Interviewer: The target is TfoX, a competence protein from Bacteroidota, and the site poses a mixed chemical problem. Greasy side chains sit beside amides and charges of both signs, so a binder has to bury the first while giving the others suitable partners. The binder is an 86-residue helical miniprotein. Here are the two starting sequences.

Target, TfoX: MEELSKLPNIGKTLAEKLVLIGIENASQLRNTGTENVFIRLKTVDKDACINMLCAIEGAILGIRWHDLEKVRKEELKAFFRMTNIS

Starting binder: SAIEQIDAAVEVAKRIIAGLPPDSDDAKSLKIQLESFKDLRRMFEARQARLAAVDGGSEEGRELRSELATLERYLERQLRDLRELQ

Computed backbone of the complex, before any changes:
């Protein structure tokens, strides 16, 4: 199983938060999926931001978040706004 | 409806989980996804209820419809992924 810390965009702080929600490795991260992971992350980090959402997507794809396709970035931004409305 | 689709997806996920080793990565990932579906259902319900209470032609009504469309696209992806596990 590939460790989270070996994925792009995932530093120690984000990796620790992922472990808190039950994601311990790259396989679990990929299988759970970006949006599902982010929803759970917001339960333990109220300051979870759009950059963190994009970082997760990039990590799953194996690319830096800045290299995400424009259409996908816009989808994630729309999703992020939705998660911030109560 | 999207609520019916979410409820169906939750039941499918529960059945898949029941057939997996409890500590497997797949089971752990699906349990996280199941919790995310429950959160998504709540987000969907809140917006549908608010949309029913406001003028659909208002700025708030248009924003709510846009947010629901984002949720629907995300749900379609989740249903596709879940079907592939079956």
């Amino acid at each position: 199983m590939e460790e989270l810390s070996k994925l792009p965009n995932i530093g120690k702080t984000l990796a620790e938060k992922l472990v808190l929600i039950g994601i311990e490795n790259a396989s679990q991260l990929r299988n759970t999926g970006t949006e599902n992971v982010f929803i759970r992350l917001k339960t333990v980090d109220k300051d979870a931001c759009i950059n963190m959402l994009c970082a997760i997507e990039g990590a799953i794809l194996g690319i830096r978040w800045h290299d995400l396709e424009k259409v996908r970035k816009e989808e994630l931004k729309a999703f992020f706004r939705m998660t911030n409305i109560s | 409806s999207a609520i019916e689709q979410i409820d169906a997806a939750v039941e499918v996920a529960k059945r898949i989980i029941a057939g997996l080793p409890p500590d497997s990565d797949d089971a752990k990932s699906l349990k996280i996804q199941l919790e995310s579906f429950k959160d998504l259902r709540r987000m969907f319900e809140a917006r549908q209820a608010r949309l029913a209470a406001v003028d659909g032609g208002s700025e708030e009504g248009r924003e709510l419809r846009s947010e629901l469309a984002t949720l629907e696209r995300y749900l379609e992806r989740q249903l596709r992924d879940l079907r592939e596990l079956q």

Interviewer: What kind of evidence are we discussing?

Designer: Modelled evidence only. The structures are computed, and every effect on binding comes from a calculation on the interface, not from a bench experiment. Each edit is compared with the reference, the best design so far, and replaces it only if predicted to bind better.

Interviewer: Begin with S36T, on the binder's second helix. Up, down, or flat for binding?

Designer: Down, by prediction. In the reference, Ser36 hydrogen-bonds to the backbone of the target's Asn36 and packs against Asn36 and Ile39. The model gives no trustworthy placement for Thr36, so its new contacts can't be read. Threonine keeps the hydroxyl but adds a methyl group, and that extra bulk may be what the spot resists. The reference stays as it is.

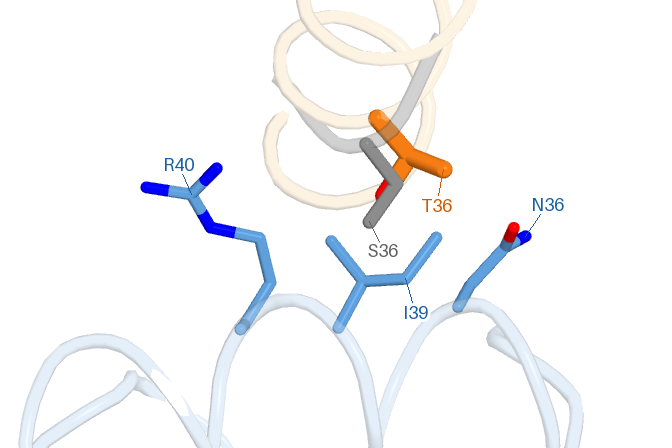
Close-up of S36T, with the old side chain in gray, the new one in orange and the target's Asn36, Ile39 and Arg40 in blue. The close-ups each come from a single predicted structure, whose polar contacts are dashed; the description keeps to bonds found in a majority of the models.

Interviewer: T70R moves us to the third helix. Is it harmful or helpful to the complex?

Designer: Harmful, the model suggests. Thr70 rests on the target's Ala78, a small contact between small side chains. Arg70 has no reliable modelled position, so what it touches is unknown. A long, charged side chain is probably a poor substitute beside an alanine. The starting design remains the reference.

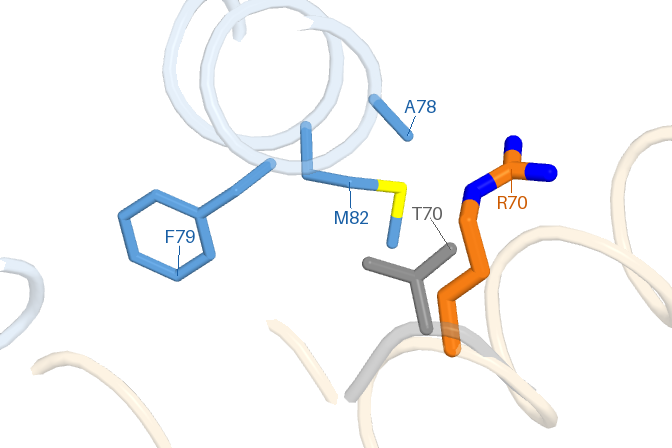
Close-up of T70R, with the target's Ala78, Phe79 and Met82.

Interviewer: Next is I32A, back on helix two. If I leave it off the panel, do I miss a better binder?

Designer: No, leave it off; predicted binding declines. Ile32 packs against four target residues: Gly22, Ile23, Thr32 and Arg40. The prediction for Ala32 is too uncertain to list contacts, but alanine is much smaller and likely fills less of that space. The reference keeps Ile32.

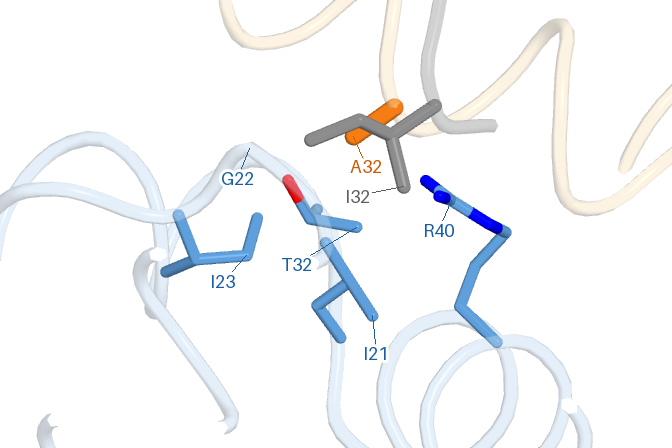
Close-up of I32A, with the target's Ile21, Gly22, Ile23, Thr32 and Arg40.

Interviewer: Would D25Y, near the start of helix two, tighten or loosen the grip on the target?

Designer: Loosen it, according to the model. Asp25 hydrogen-bonds to the target's Asn25 and packs on Gln28. Tyr25 can't be placed with confidence. The swap trades a compact acid for a large aromatic ring, which probably suits these amide neighbors less well. Asp25 stays in the reference.

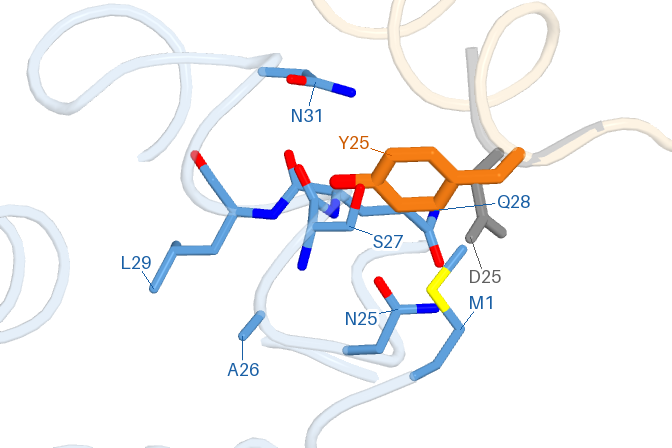
Close-up of D25Y, laid onto the earlier design's pose, with the target's Met1, Asn25, Ala26, Ser27, Gln28, Leu29 and Asn31.

Interviewer: K28L, one turn along the same helix: up, down, or flat?

Designer: Down, as predicted. Lys28 forms a salt bridge with the target's Glu24 and also packs on Gln28. Leu28's position is unresolved in the model, but leucine has no charge, so it cannot pair with that glutamate. Losing the pairing is the likeliest reason for the drop. The reference is unchanged.

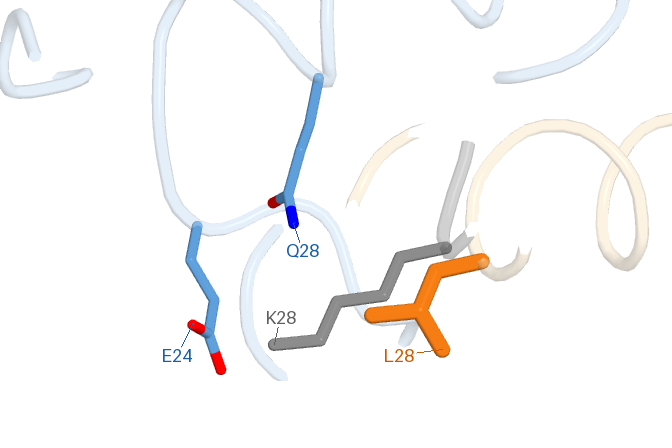
Close-up of K28L, with the target's Glu24 and Gln28.

Interviewer: Y74R, on helix three. Harmful or helpful?

Designer: Harmful, in the prediction. Tyr74 does several jobs at once: it packs on the target's Glu35 and Phe79, and it hydrogen-bonds to both the side chain and the backbone of Asn36. Where Arg74 would sit is unclear. Arginine can still form hydrogen bonds, but it lacks the aromatic ring, which may be what Phe79 misses. Tyr74 is retained.

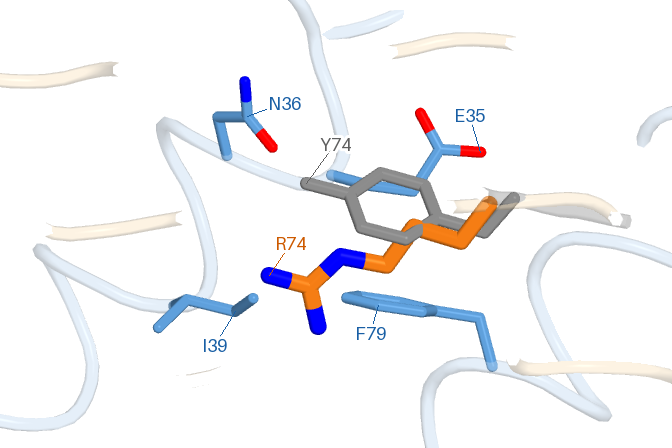
Close-up of Y74R, with the target's Glu35, Asn36, Ile39 and Phe79.

Interviewer: Suppose I drop S29D, on helix two. Am I giving up a better binder?

Designer: No, drop it; binding is expected to weaken. Ser29 hydrogen-bonds to the backbone of the target's Gln28 and packs on Asn31. The model isn't sure how Asp29 sits, so the contacts alone don't settle the cause. The edit puts a negative charge where a small neutral side chain was, and that is a plausible cost. The reference keeps Ser29.

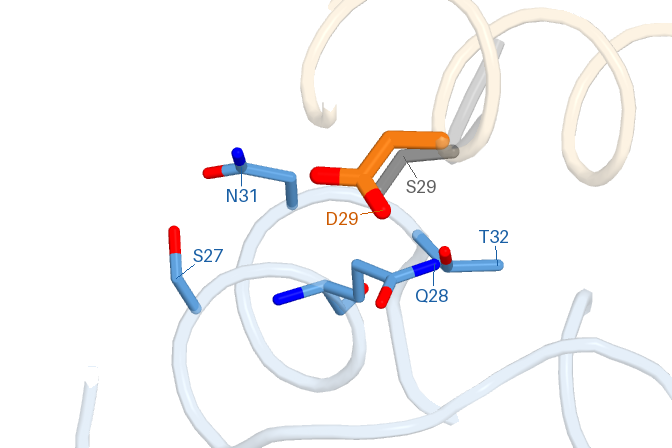
Close-up of S29D, laid onto the earlier design's pose, with the target's Ser27, Gln28, Asn31 and Thr32.

Interviewer: S36L returns to the serine from the first trial. Does it tighten or loosen the grip?

Designer: Loosen it, the model says. Ser36 still has its hydrogen bond to the backbone of the target's Asn36 in the reference. Leu36 has no dependable pose, but its side chain cannot hydrogen-bond at all, and it is bulkier too. Since threonine also falls short here, size may count as well as polarity. Ser36 stays.

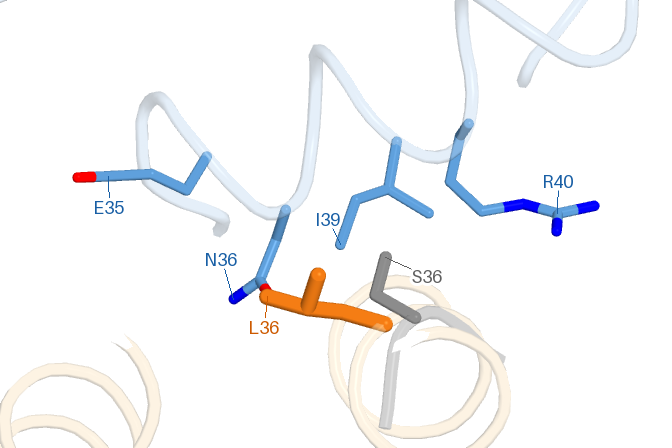
Close-up of S36L, laid onto the earlier design's pose, with the target's Glu35, Asn36, Ile39 and Arg40.

Interviewer: M43Y, further along helix two. Up, down, or flat?

Designer: Up, and by a wide margin in the prediction. Met43 packs on the target's Ile39 and Met82; Tyr43 packs on Met82 and Thr83 instead. Around it, the binder's Leu40 gains contacts with Ile39 and Phe79, while Ser36 now hydrogen-bonds to Asn36's side chain rather than its backbone. The broad aromatic ring probably suits Met82, and Leu40 seems to cover Ile39 in its place. M43Y joins the reference.

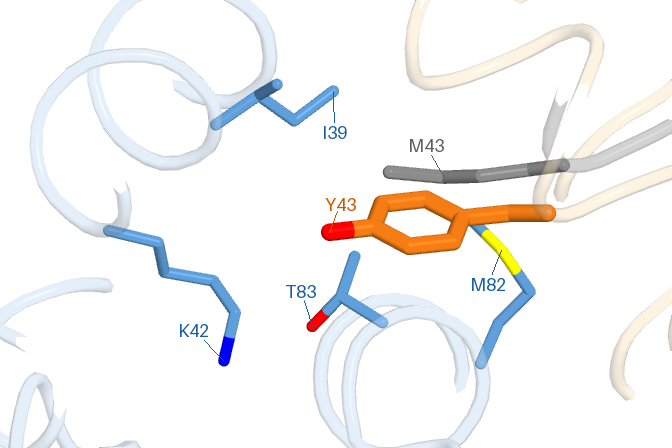
Close-up of M43Y, with the target's Ile39, Lys42, Met82 and Thr83.

Interviewer: With Tyr43 in place, D39S comes next on the same helix. Harmful or helpful to the complex?

Designer: Harmful, and heavily so by prediction. Asp39 packs on the target's Ile39 and forms a salt bridge with Arg40. No confident reading of Ser39 emerges, but serine is neutral, so the charge pairing with Arg40 cannot survive. That loss is the likely main cost. The reference keeps Asp39.

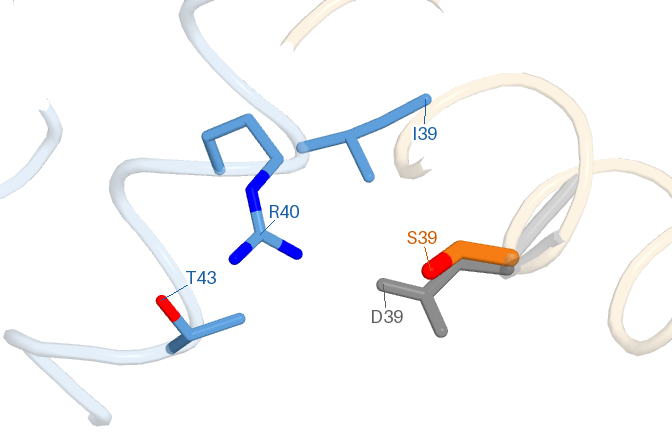
Close-up of D39S, laid onto the earlier design's pose, with the target's Ile39, Arg40 and Thr43.

Interviewer: I32V revisits the position where alanine was tested. If I skip it, do I miss a better binder?

Designer: Yes, keep it; it is predicted to bind better. Val32 touches the same four target residues as Ile32: Gly22, Ile23, Thr32 and Arg40. Nearby, Asp25 gains a hydrogen bond to Asn25, and Ser29 packs on Gln28 and Thr32 but gives up its hydrogen bond to Gln28's backbone. Valine is slightly smaller than isoleucine, which may ease the fit, whereas alanine is probably too small. I32V is carried forward.

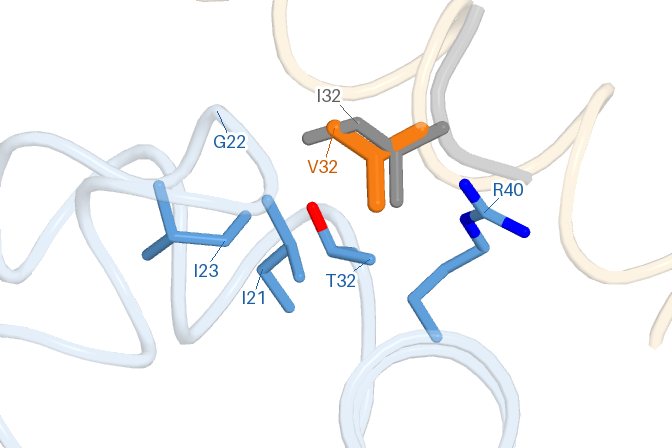
Close-up of I32V, with the target's Ile21, Gly22, Ile23, Thr32 and Arg40.

Interviewer: L71V makes a similar trim on helix three. Does it tighten or loosen the grip?

Designer: Tighten it, in the model's view. Leu71 packs on the target's Met82; Val71 packs on both Met82 and Phe79. Elsewhere, Lys28 now packs on Glu24 and Thr70 on Glu75, but Arg47 loses its hydrogen bond to Met82's backbone and its contact with Ile85. A smaller greasy side chain appears to fit well here, though with gains and losses together the contacts don't fully explain the improvement. The reference now carries M43Y, I32V and L71V.

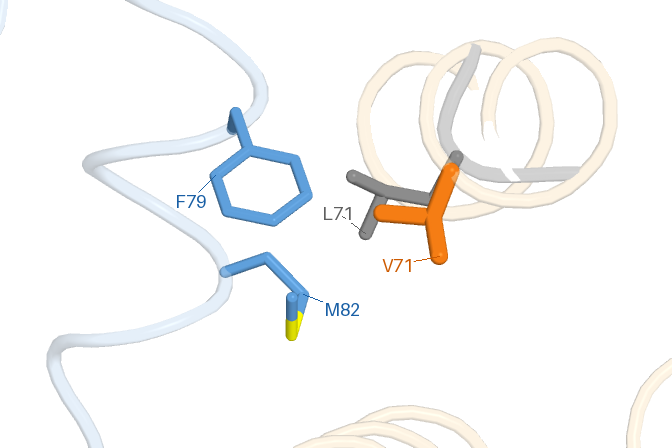
Close-up of L71V, with the target's Phe79 and Met82.

Interviewer: D26E, near the start of helix two, lengthens an acid by one carbon. Up, down, or flat?

Designer: Flat, as far as the prediction can tell. Asp26 hydrogen-bonds to the target's Asn31, while Glu26 makes only a marginal contact with it. The negative charge is the same, and this one hydrogen bond seems to carry little weight. With no predicted gain, the reference keeps Asp26.

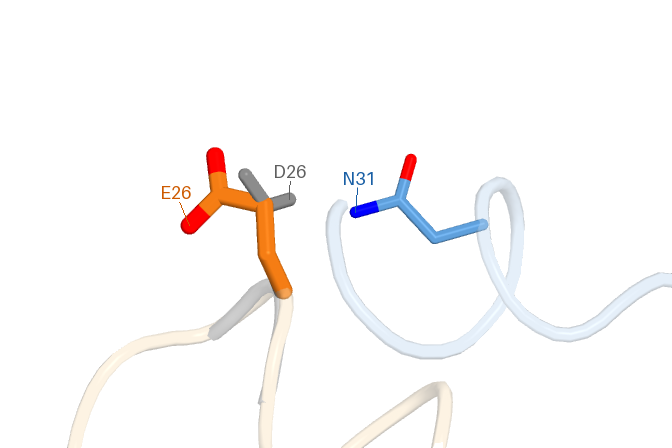
Close-up of D26E, with the target's Asn31.

Interviewer: Y43D puts an acid where the reference now has tyrosine. Harmful or helpful?

Designer: Harmful, with a large predicted loss. Tyr43 packs on the target's Met82 and Thr83; Asp43 makes only slight contact with those two and Ile85. Some neighbors compensate: Phe44 packs on Met82, and Arg47 hydrogen-bonds to its backbone. Others let go, including Asp25's hydrogen bond to Asn25. A small charged side chain is likely a poor partner for Met82. Tyr43 stays.

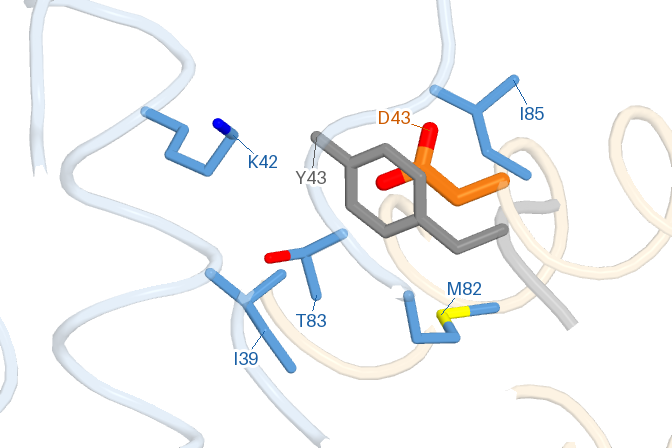
Close-up of Y43D, with the target's Ile39, Lys42, Met82, Thr83 and Ile85.

Interviewer: E67H, on helix three: if I drop it, am I missing a better binder?

Designer: No, drop it; predicted binding declines. In the current reference, Glu67 forms a salt bridge with the target's Arg81 and packs on Arg81 and Met82. His67 keeps only the packing on Arg81. Val71 also loses Phe79, though Arg47 gains a hydrogen bond to Met82's backbone. Losing the negative charge opposite Arg81 is the simplest explanation. The reference keeps Glu67.

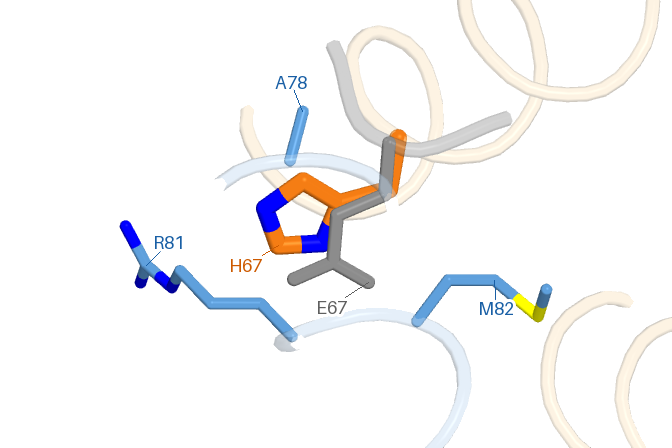
Close-up of E67H, with the target's Ala78, Arg81 and Met82.

Interviewer: And R47H, toward the far end of helix two. Does that tighten or loosen the grip?

Designer: Neither, likely; the predicted binding is about the same. Arg47 hydrogen-bonds to the backbone of the target's Arg81 and packs on Met82. His47 gives up that hydrogen bond but packs on Met82 and Ile85. The added packing may offset the lost polar contact. The reference keeps Arg47.

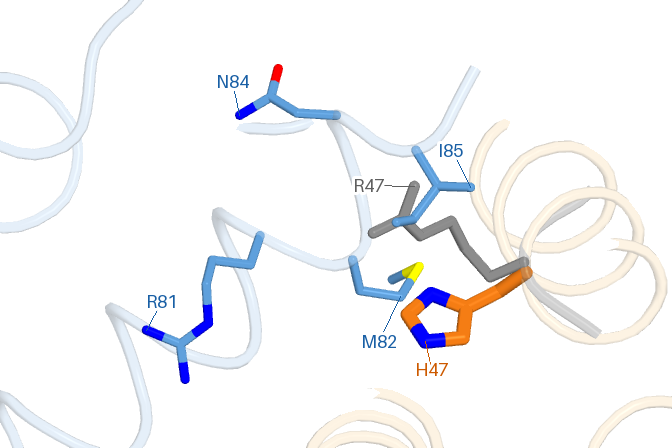
Close-up of R47H, with the target's Arg81, Met82, Asn84 and Ile85.

Interviewer: So which design is the overall best?

Designer: The one combining M43Y, I32V and L71V. It is predicted to bind far better than the starting design, and M43Y brings the largest single gain along the way.

Final binder: SAIEQIDAAVEVAKRIIAGLPPDSDDAKSLKVQLESFKDLRRYFEARQARLAAVDGGSEEGRELRSELATVERYLERQLRDLRELQ

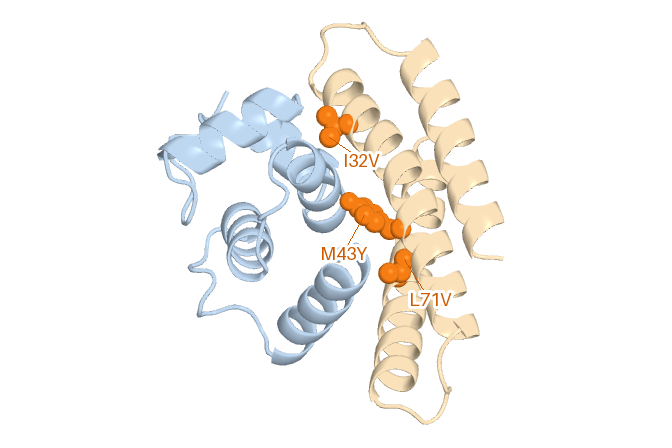
The whole final complex, with the target in pale blue, the binder in pale orange and the side chains that differ from the start as orange spheres.

Interviewer: What does this target want from a binder, then?

Designer: The predictions favor greasy side chains of the right size along the middle of the interface. Position 43 wants a broad aromatic against Met82 and Thr83: tyrosine is favored over methionine, and aspartate does badly. Position 32 wants a mid-sized branched side chain against Gly22, Ile23, Thr32 and Arg40, with valine ahead of isoleucine and alanine too small. At position 71, valine is favored over leucine beside Phe79 and Met82.

Interviewer: And the polar and charged positions?

Designer: The predictions favor matching charges. Asp39 faces the target's Arg40, Glu67 faces Arg81 and Lys28 faces Glu24; each edit that removes one of these charges is predicted to weaken binding. Arg77 pairs with Glu35 in the same way, but it also sits near the target's Arg72, and no trial tests it. Around Asn36, position 36 wants a small serine, since threonine and leucine both lose ground, and position 74 wants tyrosine, which combines a ring with hydrogen bonding.

Interviewer: What should a designer avoid, and where is there freedom?

Designer: Avoid a long charged side chain at 70, an added negative charge at 29 and a bulky ring at 25. Those three warnings rest on one edit each, with no reliable pose behind them, so the reasons are tentative. Positions 26 and 47 look more forgiving: glutamate and histidine, respectively, leave predicted binding about level. Whether any of these designs really binds TfoX remains unknown until someone measures it.